# Designing a minibinder for a RovC-like DNA binding domain

The target is the T6SS transcription factor RovC-like DNA binding domain-containing protein from Alphaproteobacteria.

Target sequence: MLGNENRMPKNIQDQPPDGLSLTEYDRAHMKLYLRLLDAASEGADWREVTAVLFGIDPQQDPKRARRMYEAHLARARWMTNNGYRQLVQSSQVQNKTD

Starting binder: NDLLEFLKELLKYVFRLARKLLKLDEGSEDYIKERERIKKNIRNIIEILKELGFTDEEIEEFFTSPLKAIGDDDAVREIIEEFIEEIRERLR

Predicted starting complex, target first:
Amino acid sequence: MLGNENRMPKNIQDQPPDGLSLTEYDRAHMKLYLRLLDAASEGADWREVTAVLFGIDPQQDPKRARRMYEAHLARARWMTNNGYRQLVQSSQVQNKTD
Amino acid sequence: NDLLEFLKELLKYVFRLARKLLKLDEGSEDYIKERERIKKNIRNIIEILKELGFTDEEIEEFFTSPLKAIGDDDAVREIIEEFIEEIRERLR
Repeated sequence: MLGNENRMPKNIQDQPPDGLSLTEYDRAHMKLYLRLLDAASEGADWREVTAVLFGIDPQQDPKRARRMYEAHLARARWMTNNGYRQLVQSSQVQNKTD
Repeated sequence: NDLLEFLKELLKYVFRLARKLLKLDEGSEDYIKERERIKKNIRNIIEILKELGFTDEEIEEFFTSPLKAIGDDDAVREIIEEFIEEIRERLR
């Protein structure tokens, strides 16, 4: 439709996982995470970011939209600083077990 | 492959950070923070490629091929190459 491949996957939750383990949610939203980081580094308005990337109206519930933005941005930073290493573990785990 | 796809997307993000770094005042807090973020991400990519068994030549191609395809200015390429060399010296 008018949406393109650059639109984020559907089923975006208000809160991403915040634990230490990489999840299926994280794998499904890697591009969302990187686009959030890109927008943040450009100083983009979080309201515009939530409208464009999450597809929600930040004016209807701005506190929810703000929390959603901040939680996903924090997870994106975790992913690029730490979480990506668990993708390596998935590739190598078979070598360490019997 | 999820890992290689992620690394390619992360590298594109790193290139965009490097372009933005060129617009910041050298010595500013923002410049210093962004420079360290770029460096950390490049280190992470190199470490993963080594863990996957890539040779030094294959690692160079991983970075160099996208730089050639982007056709970016020399300043971005120089920043990335400088970080790659610095990191390789530390991993020796």

All structures and binding changes here are computed predictions, not measurements.

## The binder's contact helices

Q: What does Arg16→Asn/Asp25→Pro/Ile48→Ala in the binder do to its predicted affinity?

A: It raises it greatly, making this variant the running best. On helix 1, Asn16 hydrogen-bonds to target Asp38, where arginine formed a salt bridge. On helix 2, Ala48 gives up most of isoleucine's packing against target Tyr84 and Val88, while loop position 25 stays off the interface. Binder Phe6 gains contact with target Thr80, though hydrogen bonds to target Tyr84 and Gln92 disappear. Smaller side chains may let the helices seat better, but no single replacement can be credited.

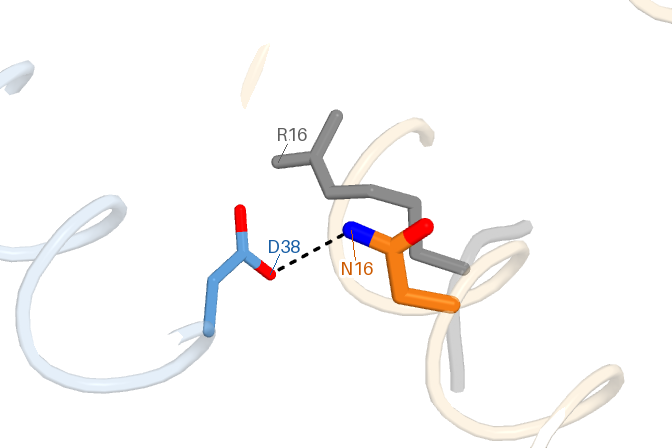
Arg16→Asn beside target Asp38, with the old side chain gray, the new one orange and target residues blue. In every panel, a dashed line is a polar contact in that particular model; the text goes by what most predictions agree on, which may be fewer bonds.

Q: What is the expected effect of Asn41→Pro/Glu47→Lys/Glu51→Val on binding?

A: It is expected to diminish binding sharply, and no reliable complex emerges. Lys47 puts a positive charge where glutamate paired with target Arg85, and Pro41 may distort helix 2. Binder Asn41 and Glu51 had only grazed the target.

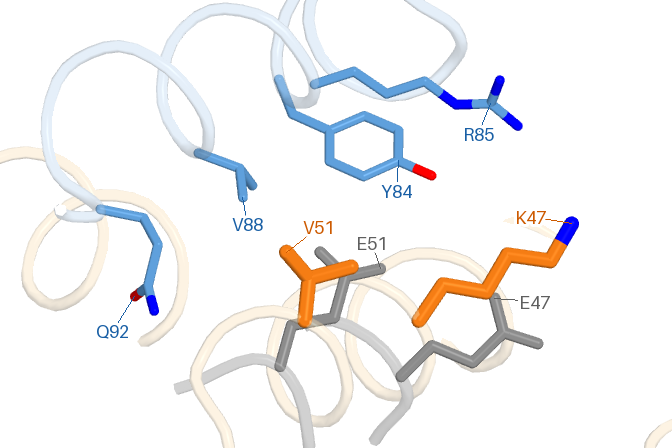
Glu51→Val and Glu47→Lys near target Tyr84, Arg85, Val88 and Gln92.

## Along helix 1

Q: Leu10→Val: keep or toss, binding-wise?

A: Toss; predicted binding worsens greatly, with no dependable docking. Binder Leu10 rested against target Thr80. Valine is shorter and less suited to helices, so this lone replacement suggests that leucine's reach or helical preference matters.

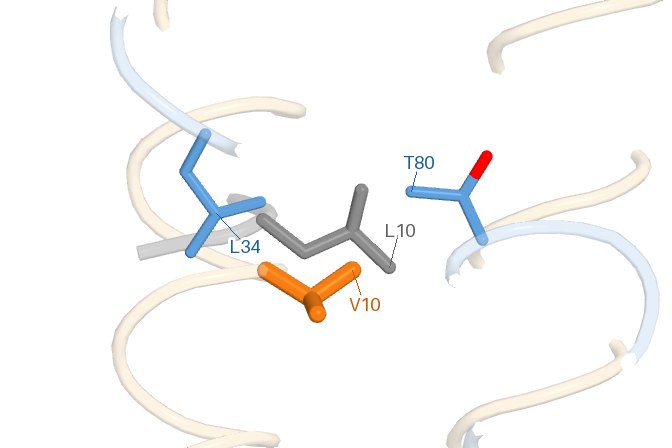
Leu10→Val near target Leu34 and Thr80.

Q: Where does the Leu10→Pro/Leu17→Glu variant land relative to the running best?

A: Far below it in predicted binding, with its placement uncertain. Proline removes the leucine that met target Thr80 and interrupts the helix's backbone hydrogen bonding. Glu17 adds charge where leucine brushed target Ser41. Either could contribute.

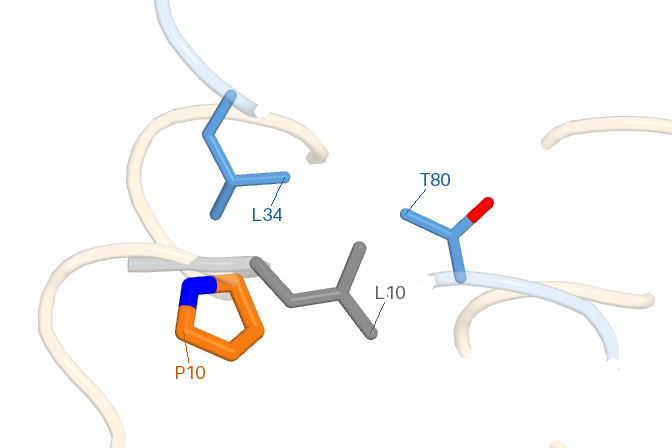
Leu10→Pro laid onto the earlier design's pose, near target Leu34 and Thr80.

Q: For Lys20→Arg/Ile84→Val, in which direction does predicted binding move, if any?

A: Upward, and this variant becomes the running best. Binder Arg20 retains lysine's hydrogen bond to the backbone of target Ser41 and adds packing against Ser41 and Glu42, plausibly through its broad guanidinium group. Binder Asn16 now packs against target Asp38, and binder Arg37 no longer sits near the like-charged target Arg77. Binder Val84, on helix 4, has no lasting target contact, but an indirect contribution remains possible.

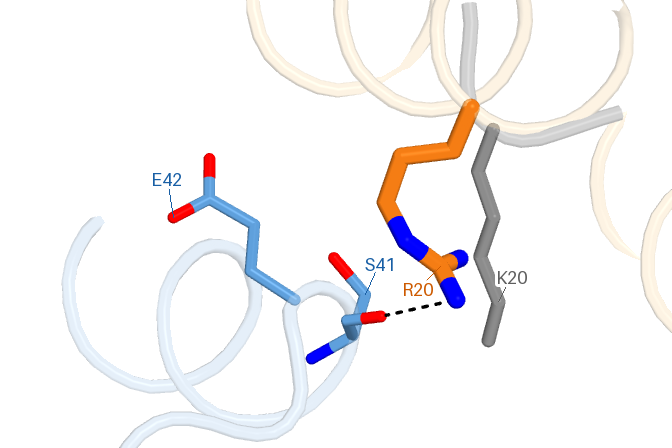
Lys20→Arg beside target Ser41 and Glu42.

Q: Does Phe6→Arg/Asn16→Lys/Asn44→Thr gain or lose affinity compared with the running best?

A: It is predicted to lose a great deal, and the model cannot settle on a binding mode. Binder Phe6 occupied a largely hydrophobic patch of target Met30, Leu34, Met79, Thr80, Tyr84 and Leu87, probably a poor home for arginine's charge. The variant also replaces the asparagines that met target Asp38 and Tyr84, so the blame cannot be apportioned.

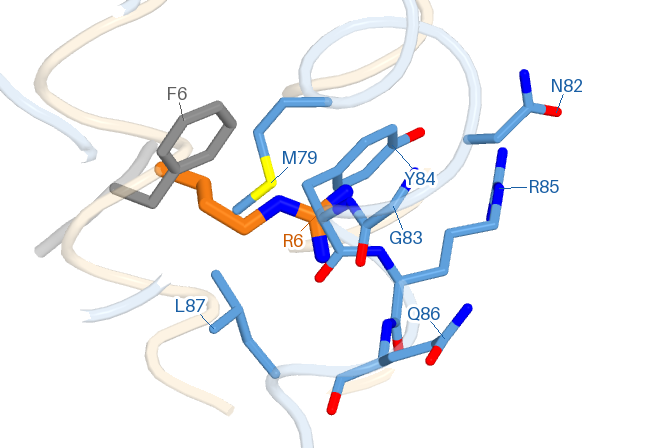
Phe6→Arg laid onto the earlier design's pose, near target Met79, Tyr84 and Leu87.

Q: What does Tyr13→Phe/Arg20→Lys/Leu52→Trp do to predicted affinity?

A: It lowers it steeply, leaving no trustworthy complex. Binder Tyr13 lay against target Leu37 and Asp38, and phenylalanine lacks its polar hydroxyl. Trp52 adds bulk to helix 2 where leucine had no stable target contact. Earlier designs docked with Lys20, so that reversal seems unlikely to be the whole explanation.

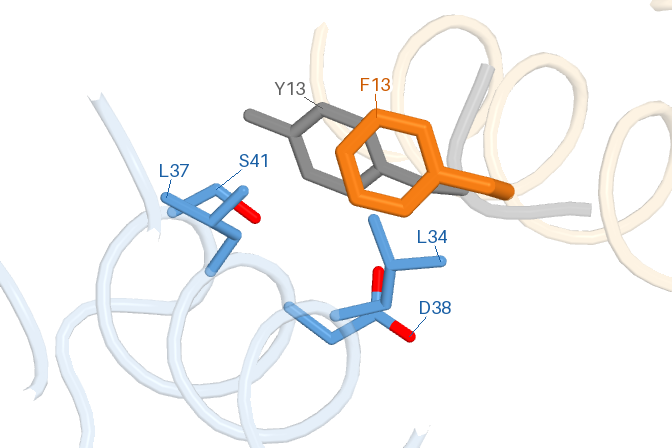
Tyr13→Phe laid onto the earlier design's pose, near target Leu34, Leu37, Asp38 and Ser41.

Q: How is Leu7→Pro/Leu17→Arg/Leu52→Pro expected to affect binding?

A: It should diminish binding severely; no convincing docking is found. Binder Leu7 and Leu17 only skimmed target Tyr84 and Ser41, and Leu52 made no persistent contact. With a proline in each contact helix, damage to the binder's fold is a likelier cause than lost contacts.

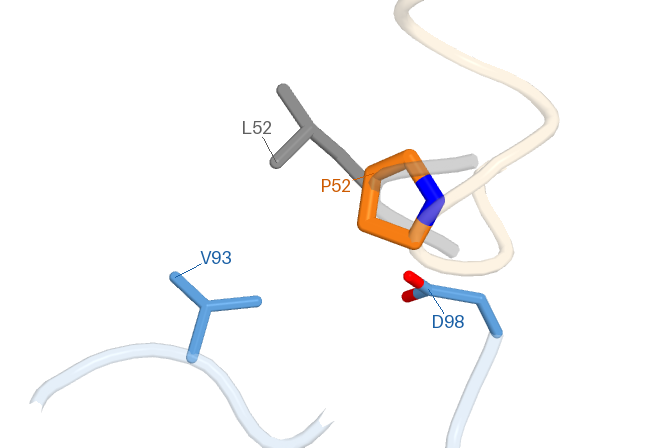
Leu52→Pro laid onto the earlier design's pose, near target Val93 and Asp98.

Q: Asn1→Met/Leu3→His/Phe6→Gly: keep or toss?

A: Toss; modelled binding is much worse and the pose is unresolved. Binder Asn1 had no regular partner, but Leu3 covered target Tyr84, Leu87 and Val88. Histidine is more polar, and Gly6 removes the neighbouring aromatic ring altogether, probably leaving the target's hydrophobic patch poorly covered.

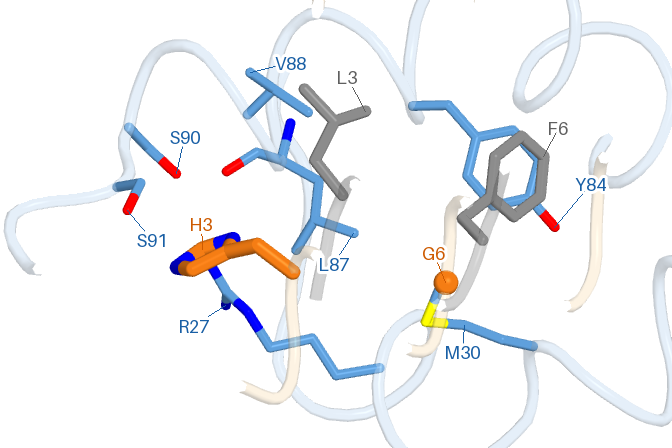
Phe6→Gly and Leu3→His near target Met30, Tyr84, Leu87 and Val88.

Q: Where does Leu17→Ile/Arg20→Ala land against the running best?

A: Far below it in the predictions. Binder Ala20 loses arginine's hydrogen bond and packing at target Ser41 and Glu42, and Ile17 loses leucine's faint touch on Ser41. Binder Glu9 leaves target Lys31, and binder Arg37 again approaches target Arg77. A new hydrogen bond from binder Asn44 to the target's Thr80 backbone apparently cannot compensate. The result fits a need for reach at position 20, without isolating it.

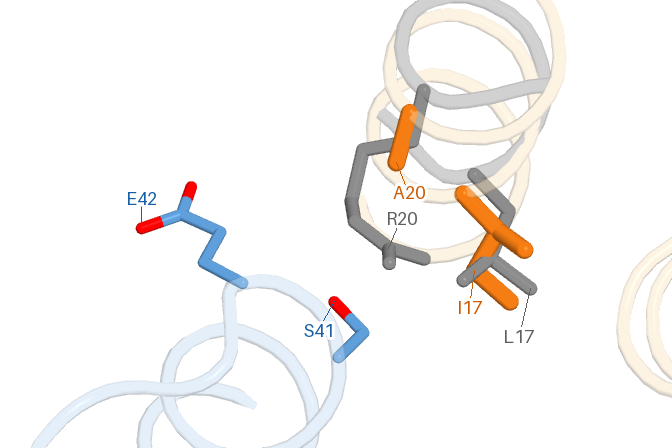
Arg20→Ala and Leu17→Ile near target Ser41 and Glu42.

## Along helix 2

Q: Which way, if any, does Lys40→Gln shift predicted binding?

A: There is no appreciable shift, and the running best stands. Binder Lys40 hydrogen-bonded to target Asn81, whereas glutamine makes no lasting contact. That bond seems to be worth little, as is common where water competes for polar groups.

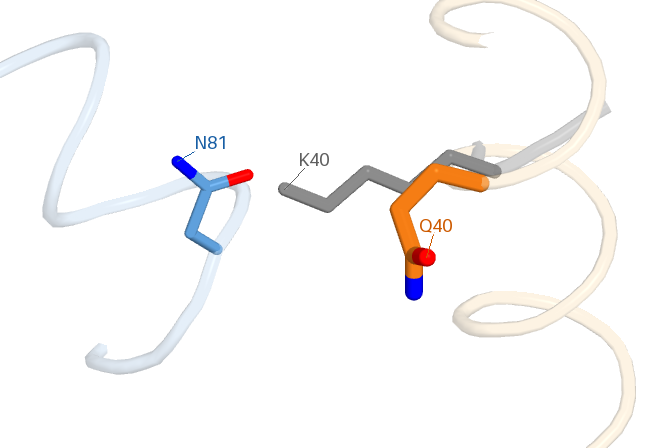
Lys40→Gln near target Asn81.

Q: Does Leu52→Val gain or lose affinity?

A: It gains predicted affinity and becomes the running best. Binder Val52 lightly touches target Val88, Ser91 and Gln92, where leucine had no consistent contact. Binder Leu10 and Tyr13 now pack against target Leu34, and binder Glu51 against target Val88, although the salt bridge from binder Glu47 to target Arg85 is lost. The smaller side chain may let both helices settle more snugly.

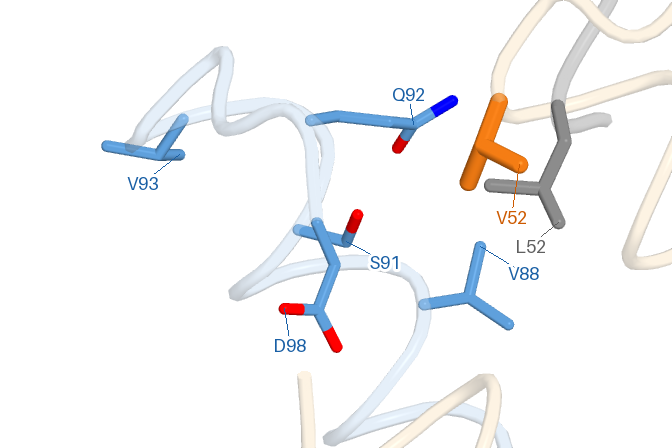
Leu52→Val near target Val88, Ser91 and Gln92.

Q: What does Lys40→Asn do to affinity?

A: Nothing meaningful; predicted affinity holds steady, so lysine stays. In this running best, binder Lys40 only grazes target Asn81. Asparagine loses that touch, while binder Glu5 picks up contact with target Met30. Position 40 again looks tolerant.

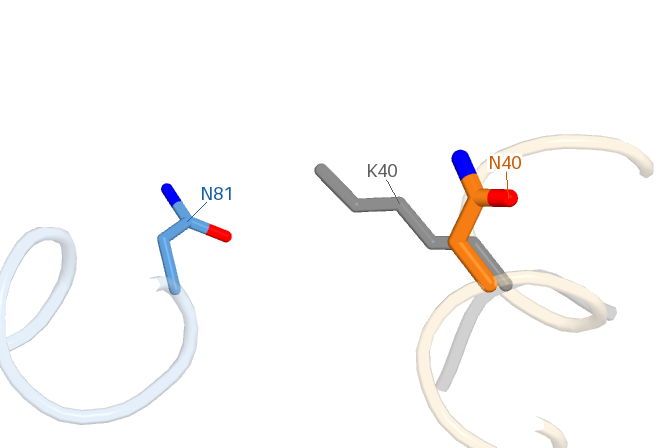
Lys40→Asn near target Asn81.

## The amino-terminal end and its surroundings

Q: What effect is expected from Asn1→Ser/Asp2→Glu/Asp73→Ser?

A: Essentially none, and the variant is not carried forward. Binder Ser1 loses asparagine's contact with target Asp98. Glu2 keeps the salt bridge to target Arg27 and packs against Arg27 and Leu87, but drops the bridge to target Arg7. Binder Glu51 gains one to target Arg85, and loop position 73 stays off the interface. These exchanges may cancel.

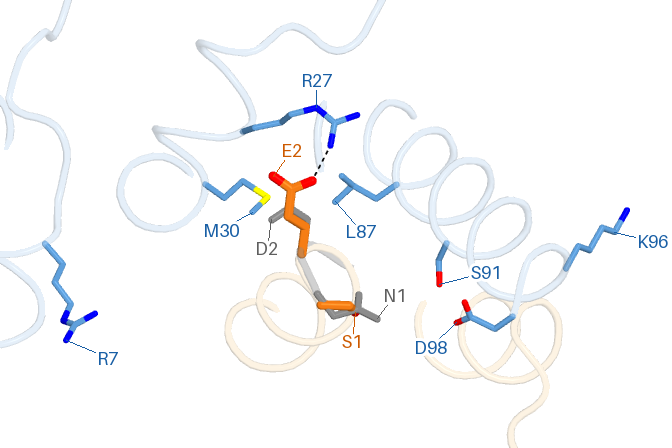
Asp2→Glu and Asn1→Ser near target Arg7, Arg27, Leu87 and Asp98.

Q: Leu3→Ile/Glu9→Gln/Glu51→Ser: keep or toss?

A: Toss; computed binding worsens greatly. Binder Ile3 still meets target Leu87 and Val88, and Gln9 still meets target Lys31 and Leu34, though without a charge to complement the lysine. Ser51 retains a backbone hydrogen bond to target Gln92 but no longer covers Val88. Binder Leu10 and Tyr13 both lose target Leu34, suggesting looser seating, though these modest changes do not fully explain so large a drop.

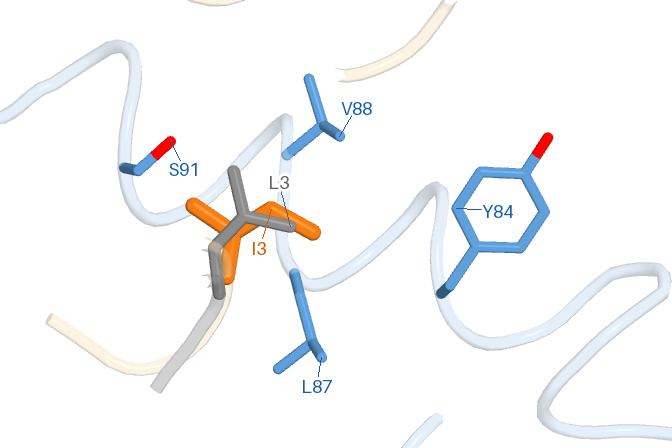
Leu3→Ile near target Tyr84, Leu87, Val88 and Ser91.

Q: Where does Leu3→Phe/Phe6→Tyr/Glu51→Asp land relative to the running best?

A: Below it in predicted binding. Binder Phe3 preserves contact with target Leu87 and Val88, and Tyr6 keeps phenylalanine's partners except target Thr80. The shorter Asp51 loses target Val88 and Gln92. Binder Glu9, Leu10 and Tyr13 all lose their packing on target Leu34, perhaps because the larger side chains prop helix 1 away.

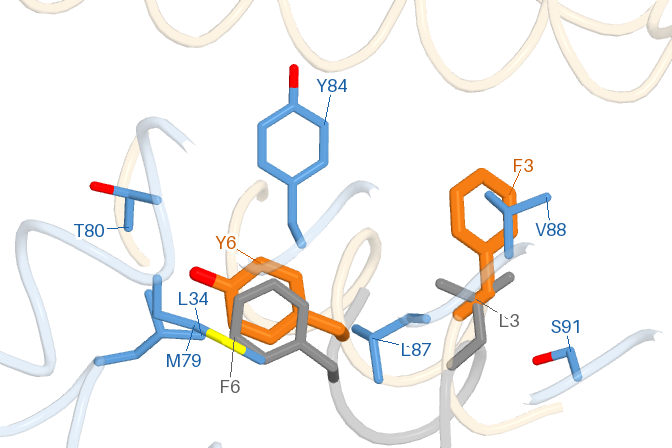
Phe6→Tyr and Leu3→Phe near target Leu34, Thr80, Leu87 and Val88.

Q: In which direction, if any, does Asp2→Gly/Glu9→Ala/Glu51→Phe move binding?

A: Steeply downward in the prediction, with no credible bound arrangement. Binder Asp2 had paired with target Arg7 and Arg27, Glu9 lay against target Lys31 and Leu34, and Glu51 against target Val88. Removing these acids probably weakens the match to the target's basic residues, and glycine may also fray helix 1.

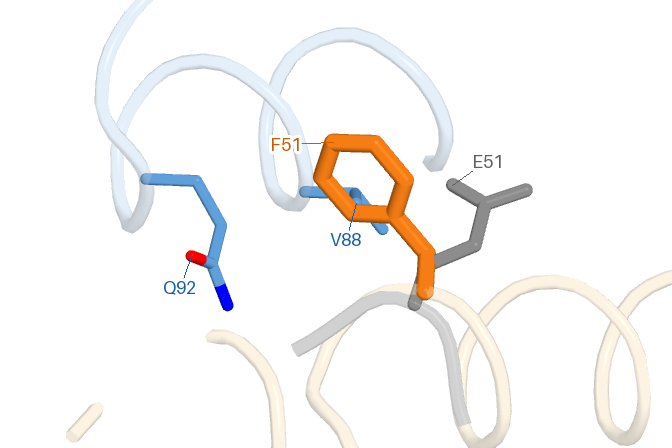
Glu51→Phe near target Val88 and Gln92.

Q: Does Phe6→Thr/Asn16→Arg/Lys40→His gain or lose affinity?

A: It is predicted to lose heavily, and its docking is indeterminate. Binder Thr6 is probably too small and polar for the patch around target Met79 and Tyr84. Arg16 replaces the asparagine bonded to target Asp38, and His40 alters a marginal contact with target Asn81. Since the starting design docked with Arg16 and position 40 has tolerated other replacements, Thr6 is the leading suspect.

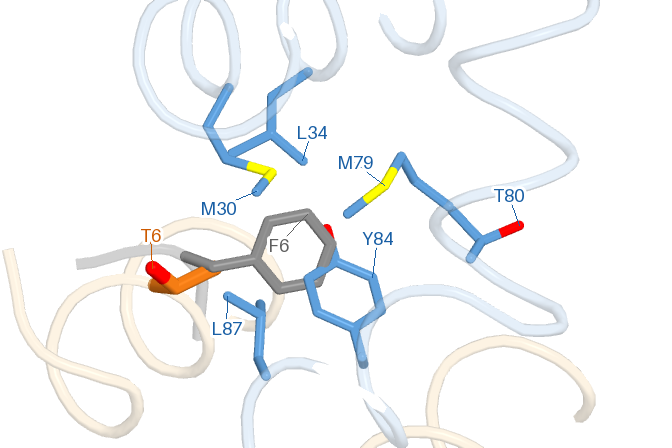
Phe6→Thr near target Met30, Leu34, Met79, Thr80, Tyr84 and Leu87.

Q: What does Asn1→Ser/Lys8→Arg/Asp30→Lys do to predicted affinity?

A: It raises it, and this variant becomes the running best. Binder Ser1 makes a backbone hydrogen bond to target Asp98, replacing asparagine's packing, while binder Arg20 stops packing against target Ser41. Binder positions 8 and 30, on helices 1 and 2, make no sustained target contact before or after. Ser1 also appeared in a neutral variant, so the contacts leave the gain largely unexplained.

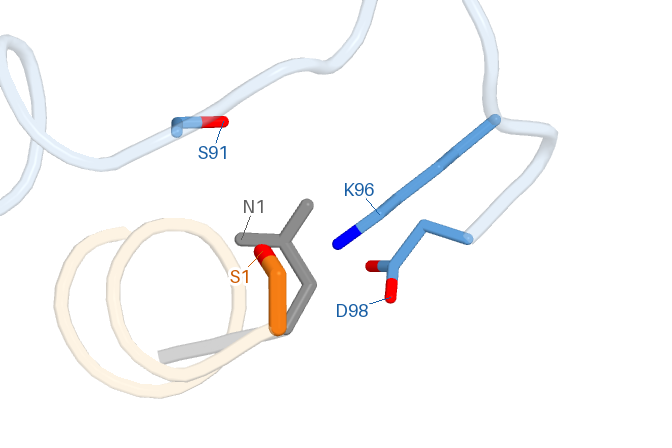
Asn1→Ser near target Ser91, Lys96 and Asp98.

## The whole interface

That variant is the overall best, with a confidently modelled interface and far stronger predicted binding than the start. It carries Asn1→Ser/Lys8→Arg/Arg16→Asn/Lys20→Arg/Asp25→Pro/Asp30→Lys/Ile48→Ala/Leu52→Val/Ile84→Val.

Final binder: SDLLEFLRELLKYVFNLARRLLKLPEGSEKYIKERERIKKNIRNIIEALKEVGFTDEEIEEFFTSPLKAIGDDDAVREIIEEFVEEIRERLR

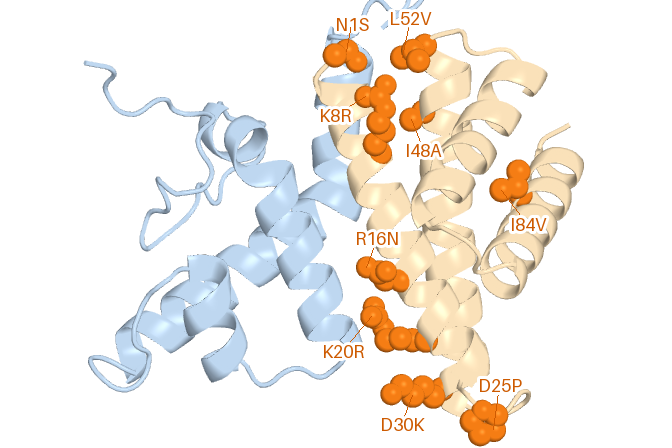
The final complex, with the target pale blue, the binder pale orange and side chains that differ from the start as orange spheres.

The predictions favor a hydrophobic face on binder helix 1: Phe6 in the patch around target Met79 and Tyr84, Leu3 against target Leu87 and Val88, and Leu10 and Tyr13 against target Leu34. Of these, only Leu10 is tested alone.

Around that face, they favor polar side chains matched to their partners. Binder Asp2, Glu5, Glu9 and Glu51 meet target Arg27, Arg7, Lys31 and Arg85, respectively. Binder Asn16 hydrogen-bonds to target Asp38, and the long, basic Arg20 reaches target Asp38, Ser41 and Glu42. On helix 2, the favored designs have compact Ala48 and Val52, while position 40 accepts lysine, glutamine or asparagine.

The predictions argue against shortening Leu10 and, from combined replacements, against prolines within the contact helices, small or charged residues at position 6, trimming Arg20 to alanine, and stripping away the acids that face the target's basic residues.